# An antibody Fv against a bacterial coiled coil domain-containing protein

The starting design is an antibody Fv that sits across the helices of its target, a bacterial coiled coil domain-containing protein. All structures and binding effects described here are computed predictions, not measurements.

Target sequence: MKEMKAAYVAKMEAQVAEWGAKLKQMKAKAEKAAAQGRLEYQQKLAQVRADEKHEQARRKLDELKVAGEERWEALKSGVEGAWNELKKTVDSTKIE

Starting design: VH: QITLKESGPTLVKPTQTLTLTCTVSGFSLTSYNVHWIRQPPGKALEWLGVIMSYDFKAYNAAFMSRLTITKDNSKNQVVLTMNNMDPVDTATYYCARDAGGGLEFDYWGQGTLVTVSS VL: DIQMTQSPSSLSASVGDRVTITCKASQDIYNNLAWYQQKPGKAPKLLIYDASNRHTGVPDRFSGSGYGTDFTFTISSLQPEDIATYFCQQDYLAPFTFGQGTKLEIK

Structure prediction before any mutation:
Amino acid sequence: MKEMKAAYVAKMEAQVAEWGAKLKQMKAKAEKAAAQGRLEYQQKLAQVRADEKHEQARRKLDELKVAGEERWEALKSGVEGAWNELKKTVDSTKIE
Amino acid sequence: QITLKESGPTLVKPTQTLTLTCTVSGFSLTSYNVHWIRQPPGKALEWLGVIMSYDFKAYNAAFMSRLTITKDNSKNQVVLTMNNMDPVDTATYYCARDAGGGLEFDYWGQGTLVTVSS
Amino acid sequence: DIQMTQSPSSLSASVGDRVTITCKASQDIYNNLAWYQQKPGKAPKLLIYDASNRHTGVPDRFSGSGYGTDFTFTISSLQPEDIATYFCQQDYLAPFTFGQGTKLEIK
Repeated sequence: MKEMKAAYVAKMEAQVAEWGAKLKQMKAKAEKAAAQGRLEYQQKLAQVRADEKHEQARRKLDELKVAGEERWEALKSGVEGAWNELKKTVDSTKIE
Repeated sequence: QITLKESGPTLVKPTQTLTLTCTVSGFSLTSYNVHWIRQPPGKALEWLGVIMSYDFKAYNAAFMSRLTITKDNSKNQVVLTMNNMDPVDTATYYCARDAGGGLEFDYWGQGTLVTVSS
Repeated sequence: DIQMTQSPSSLSASVGDRVTITCKASQDIYNNLAWYQQKPGKAPKLLIYDASNRHTGVPDRFSGSGYGTDFTFTISSLQPEDIATYFCQQDYLAPFTFGQGTKLEIK
């Protein structure tokens, strides 16, 4: 039971880090496009939204890590919700 | 300059309630989490709990029945309240902030020794 | 709770010596380990986070390694100002727990 919870946290830590790296790459691509005058306002706004969703996912994961057993299922649901919002936001981004 | 400083009584009688205030400077309580940790004489540090920048609270299960953490963002203060003190609660009490994005403690207060005795 | 076992409990060494302290977690904490220095009457100071990363301003002689359950902290060349107690902490799952510390003294 405790090992399954620890494994879940490790999986989510890895996924949050992977998406953090992906967003960093997207930022670098957007900055190159901006320097070349090709960045649209909507693309910049989408990147800001993706950064916000990544931070929200990070916060939900932190809540899960600091919380006691009694709150685990509700907080896990919050982590999954924030994660799904991040994926949705990034999938809707036009910057390749 | 990032600082945290604990203040409050240094002597408390058994059964009384301890109230400690952590006053912070150099960062916003709306941007960083603050934890309370204590160290009994000659023993390892014990994590007591946290109040997040966005007001989420969590406590060590061993203490949660008698522990409350609150804050006032405008006063730069985080308050620890611990009910029903016992001589075994004699310790140095620290507040610390976490590193933002991590849960390691990058800045600590100097600590305050609280003695619980008759 | 994740138990942190630190060894040795005390250590005497000479200036210039290589010092090694170990920390063992009772379960896998991956790289979620921090090392702190605490001098008498002073606040703990973060030295190493995520097992191997030096915190800002920490001298190069301090390093950490490990993953999973077994972790090592090293001072490559002991200096007089390194007299302190050193302790590890897991920051993986609450309650966050600490090693009992290693008191480092100069011969």

Numbering is sequential along each chain, and binder residues are labelled heavy or light. Target Val66 is surrounded by heavy Val50, Met52, Phe56, Ala58 and Leu103, together with light Ala94 and Phe96. Nearby, heavy Tyr54 hydrogen-bonds to target Glu63 and the target Arg59 backbone. Light Tyr30, Tyr92 and Leu93 cover a second patch, formed by target Ala6, Val9 and Ala10.

## CDR-H2 and the surroundings of target Val66

Once heavy M52H and F56N are introduced, the predicted interaction weakens greatly relative to the starting design. Heavy Met52 originally rests against target Asp62 and Val66, and heavy Phe56 against target Glu63, Val66 and Leu75. The variant has no reliable pose, but two more polar side chains plausibly cover the valine and leucine poorly.

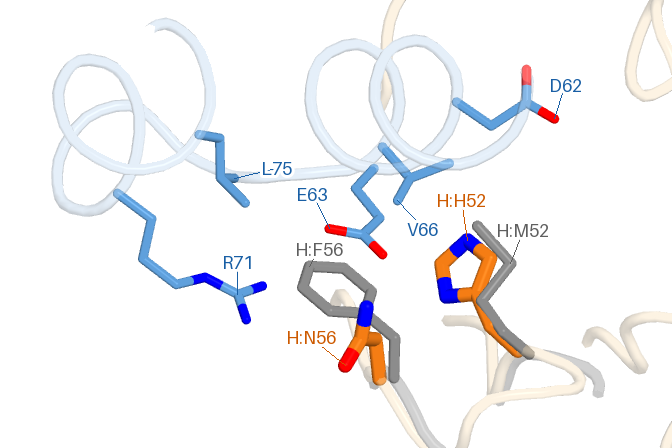
Heavy F56N and M52H are overlaid on the earlier pose near target Asp62, Glu63, Val66 and Leu75, with old side chains gray, new ones orange and target residues blue. Each close-up shows one of several predicted models, with close polar atoms joined by dashes; the text counts only contacts that most of the models share.

The heavy V50T, Y54F, F56S and K57Y variant is predicted to bind far less avidly than the starting design. Its placement is uncertain. Loss of the heavy Tyr54 hydroxyl and the heavy Phe56 ring could cost both hydrogen bonding and packing, although neither change is isolated.

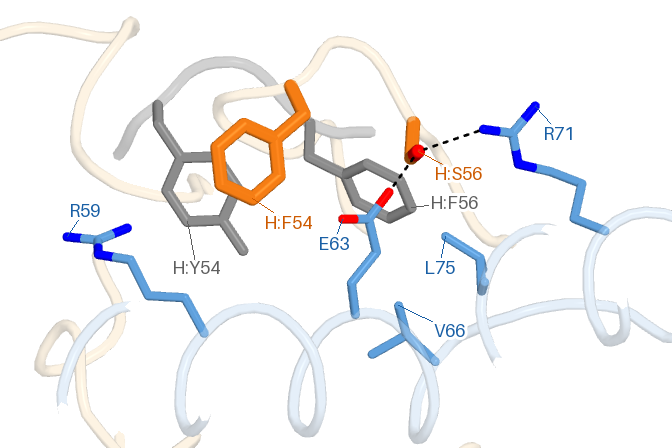
Heavy F56S and Y54F are shown with target Arg59, Glu63, Val66 and Leu75.

Per the model, binding after heavy K57Y and light F96D moves sharply downward, and the new contacts cannot be assigned. Heavy Lys57 bonds to target Arg71 through its own backbone, which tyrosine could in principle preserve. The likelier problem is a carboxylate replacing light Phe96 against nonpolar target Val66.

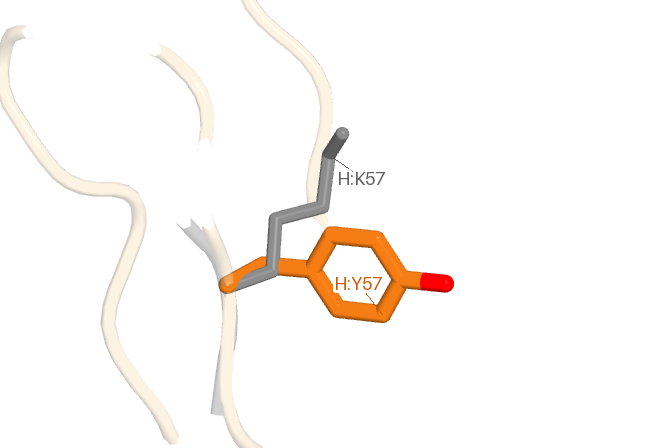
Heavy K57Y is overlaid on the earlier pose, with no target residue close enough to draw.

Heavy Y54N, F56Y and L103N with light L93I are expected to leave the Fv binding much less tightly. No dependable pose emerges. Heavy Leu103 originally lies against target Lys65 and Val66, so asparagine there and at heavy position 54 may remove useful packing surface.

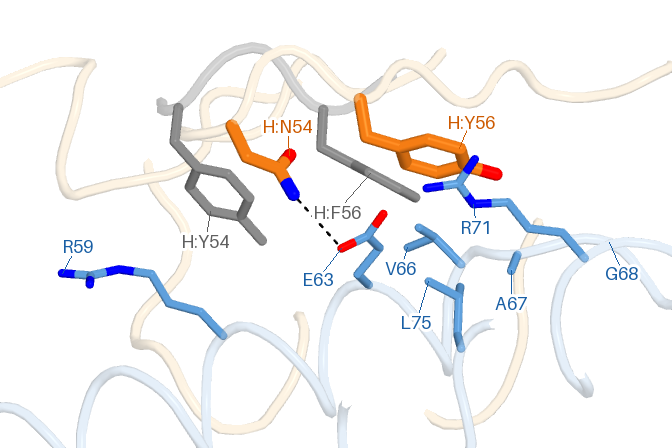
Heavy F56Y and Y54N appear beside target Arg59, Glu63, Val66 and Arg71.

With heavy S53A and A58V in place, the modelled interaction weakens markedly and the pose becomes uncertain. In the starting design, heavy Ser53 only grazes target Arg59, whereas heavy Ala58 contacts target Val66. A branched valine may crowd that contact despite being hydrophobic.

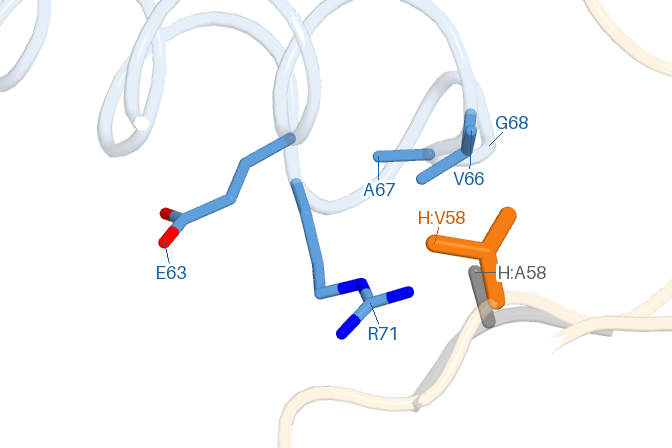
Heavy A58V is overlaid on the earlier pose near target Val66, Ala67, Gly68 and Arg71.

The variant with heavy A58R and light L93K is predicted to bind less avidly than the starting design. Long, positively charged side chains replace nonpolar ones that touch target Val66, Ala6 and Lys65. Crowding or repulsion from target Lys65 and Arg71 is conceivable, but there is no trustworthy pose to confirm either.

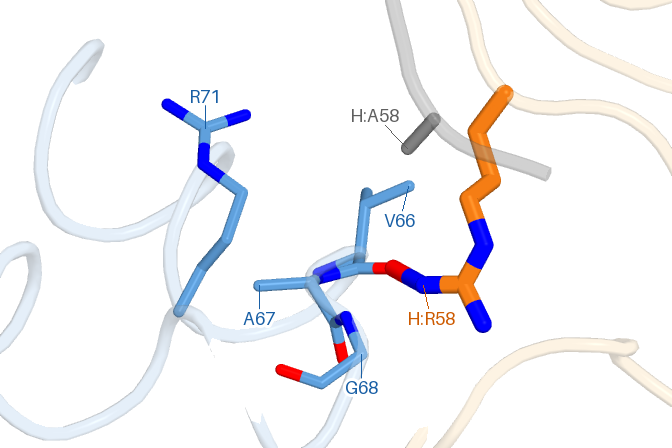
Heavy A58R is shown with target Val66, Ala67, Gly68 and Arg71.

Computed binding after heavy A58F and light Y30P falls steeply, with no well-defined complex. Phenylalanine again adds bulk beside target Val66, while proline removes the ring touching target Ala10 and may distort CDR-L1. Either could be responsible.

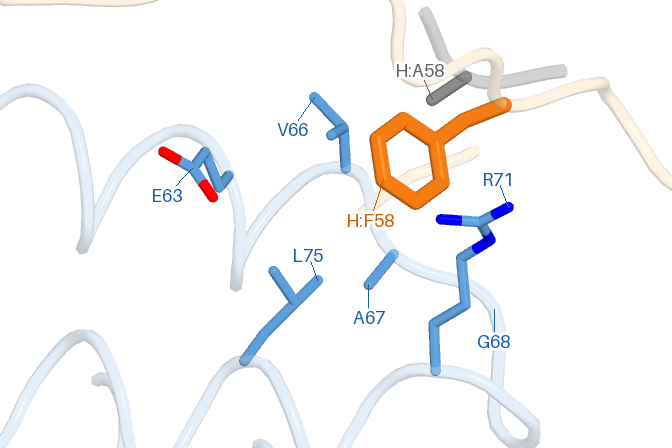
Heavy A58F appears with target Glu63, Val66, Arg71 and Leu75.

Heavy V50M and Y54Q are expected to leave the Fv binding far less tightly. The new geometry is unresolved, but methionine may be too long beside target Val66, and glutamine may not reproduce the tyrosine's contacts with target Arg59 and Glu63. The starting design remains the best design so far.

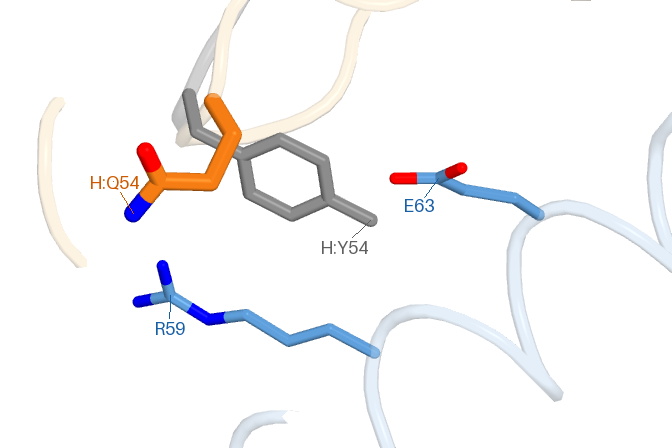
Heavy Y54Q is overlaid on the earlier pose beside target Arg59 and Glu63.

## The light loops near target Ala10 and Glu13

Once light D91N and Y92F are introduced, the predicted interaction strengthens. Light Asp91 scarcely reaches target Lys65, whereas Asn91 hydrogen-bonds to it through its own backbone. Light Phe92 gives up the tyrosine's hydrogen bonds to the target Ala6 and Ala10 backbones but lies against Ala6, Val9 and Ala10, a nonpolar patch that plausibly suits it.

Elsewhere, light Asn32 gains a hydrogen bond to target Glu13 and heavy Leu103 reaches target Asp62, while light Leu93 leaves target Lys65. Both mutations are carried forward, their separate contributions unknown.

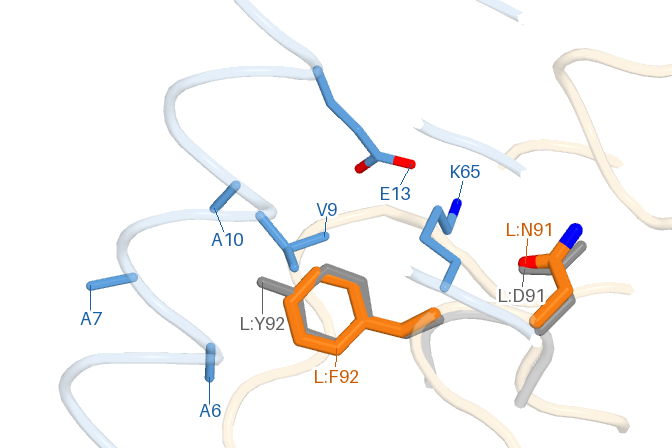
Light Y92F and D91N are shown with target Ala6, Val9, Ala10 and Lys65.

The variant adding heavy S53G and E104R with light N31D and N32K is predicted to bind more avidly than the best design so far. At light position 32, the hydrogen bond to target Glu13 becomes a salt bridge with added packing, which may outweigh the like charge of nearby target Arg58. The other three new residues make no lasting target contact, though indirect effects are possible. Heavy Met52 also reaches target Glu63, and the heavy Gly102 backbone bonds to target Asp62. All four mutations are retained.

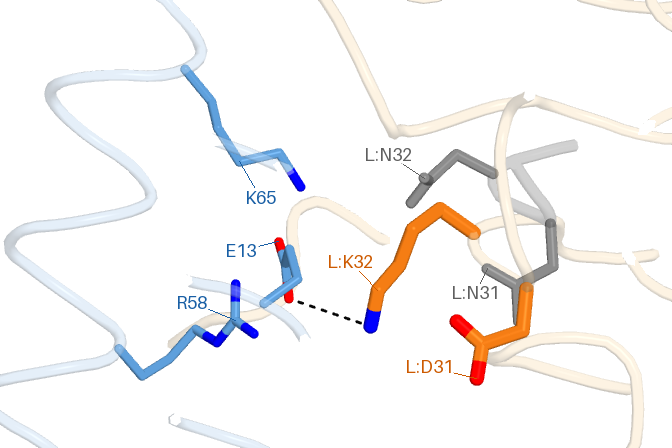
Light N32K and N31D appear with target Glu13, Arg58 and Lys65.

Per the model, binding after heavy R104E with light K32Q, N91D and F92Y drops far below that of the best design so far. Three mutations restore starting residues, and neutral glutamine cannot form the salt bridge to target Glu13. Although the variant cannot be placed reliably, the result is consistent with undoing the preceding gains.

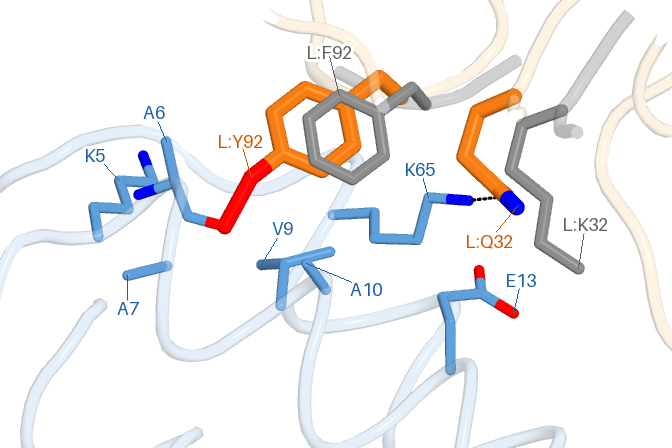
Light F92Y and K32Q are shown near target Ala6, Val9, Ala10 and Glu13.

## CDR-H3 and CDR-L3 near target Asp62 and Lys65

Heavy Y54P and G102D with light Y30F and F96W are expected to leave binding much weaker than in the best design so far. Without a credible pose, several explanations remain open. Aspartate at heavy position 102 may repel target Asp62, proline removes the ring resting on target Arg59, and tryptophan may overfill the space beside target Val66.

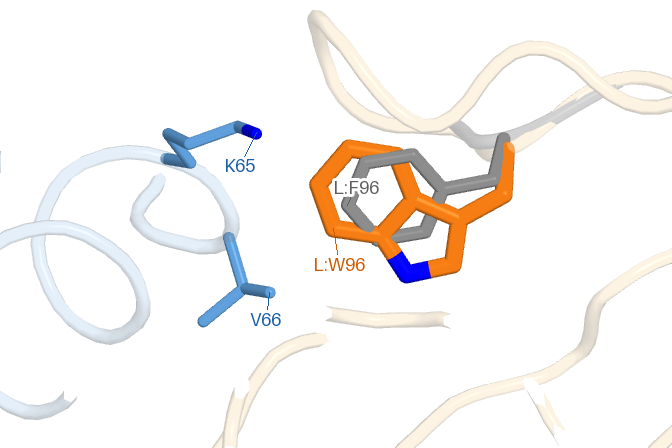
Light F96W is overlaid on the earlier pose beside target Lys65 and Val66.

Once heavy F56Y and G102W are introduced with light N91L and L93A, the predicted interaction weakens severely and its geometry is undetermined. Heavy Gly102 and light Asn91 both bond to the target through their backbones, which the replacements might displace. Alanine may also lose the contacts of light Leu93 with target Lys5 and Ala6, while tyrosine adds a hydroxyl to a well-packed ring.

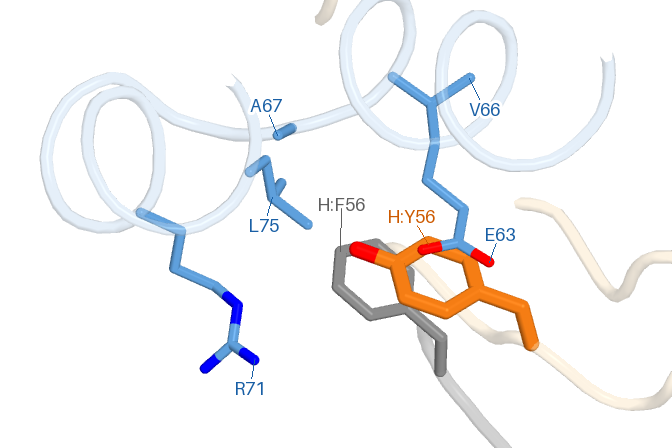
Heavy F56Y appears with target Glu63, Val66, Arg71 and Leu75.

The variant with heavy D106A and light L93W is predicted to bind about as well as the best design so far. Heavy position 106 has no stable target contact in either form. Light Trp93 exchanges target Lys5 and Ala6 for Val9, Lys65, Gly68, Glu69 and Trp72, including a hydrogen bond to Glu69. The contacts do not explain why this wider footprint brings no predicted gain, and neither mutation is kept.

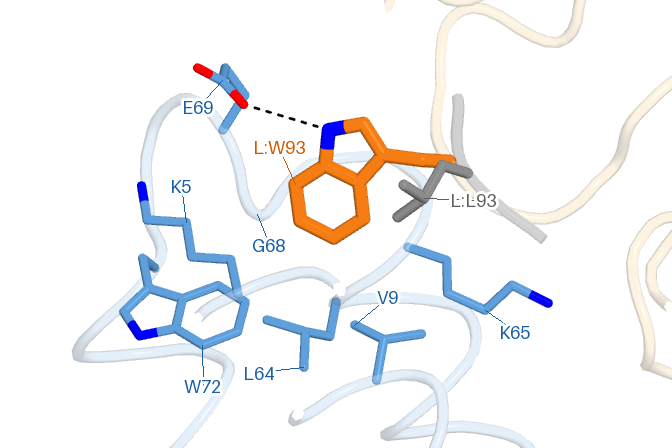
Light L93W is shown with target Val9, Lys65, Glu69 and Trp72.

## The flanks of CDR-H2

Per the model, binding after heavy V50A and A58G moves upward relative to the best design so far. Both original side chains touch target Val66, whereas heavy Ala50 has no persistent contact and heavy Gly58 merely brushes target Val66 and Arg71. Heavy framework Trp47 now meets that valine as heavy Leu103 leaves it. Heavy Phe56 extends to target Ala67, and the heavy Ser31 backbone bonds to target Arg59.

Smaller residues may let the target settle closer, which would fit the predicted losses in every variant that enlarges heavy position 50 or 58. Both mutations are kept.

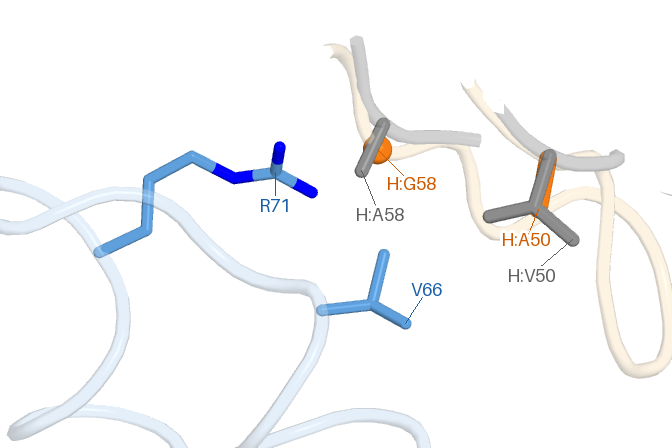
Heavy A58G and V50A appear beside target Val66 and Arg71.

## The whole interface

The best design overall carries heavy V50A, S53G, A58G and E104R with light N31D, N32K, D91N and Y92F. It has a confidently modelled interface and is predicted to bind far better than the starting design.

Final design: VH: QITLKESGPTLVKPTQTLTLTCTVSGFSLTSYNVHWIRQPPGKALEWLGAIMGYDFKGYNAAFMSRLTITKDNSKNQVVLTMNNMDPVDTATYYCARDAGGGLRFDYWGQGTLVTVSS VL: DIQMTQSPSSLSASVGDRVTITCKASQDIYDKLAWYQQKPGKAPKLLIYDASNRHTGVPDRFSGSGYGTDFTFTISSLQPEDIATYFCQQNFLAPFTFGQGTKLEIK

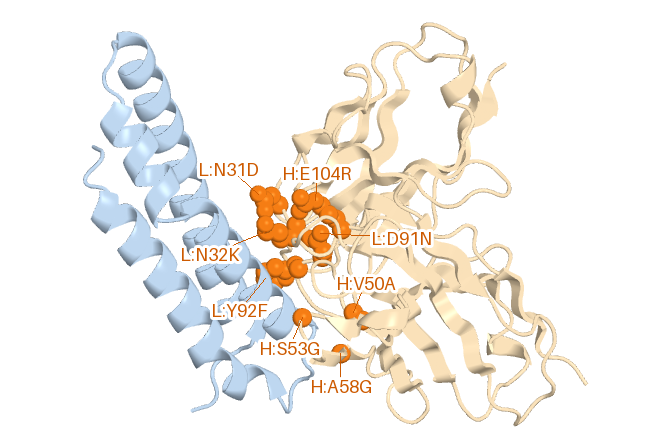
The final complex is shown with the target pale blue, the binder pale orange and side chains that differ from the start as orange spheres.

The predictions favor a hydrophobic but uncrowded enclosure for target Val66: heavy Trp47, Met52 and Phe56 with light Ala94 and Phe96, and small residues at heavy positions 50 and 58. On the second patch, they favor phenylalanine at light position 92 over target Ala6, Val9 and Ala10, and lysine at light position 32 opposite target Glu13. Backbone hydrogen bonds from heavy Ser31, Lys57 and Gly102 and light Asn91 supplement these contacts.

They disfavor polar or charged replacements around target Val66, added bulk at heavy positions 50, 58 and 102, and replacement of heavy Tyr54 or Phe56. Because every variant combines mutations, these preferences are inferred from groups of changes rather than established for single residues.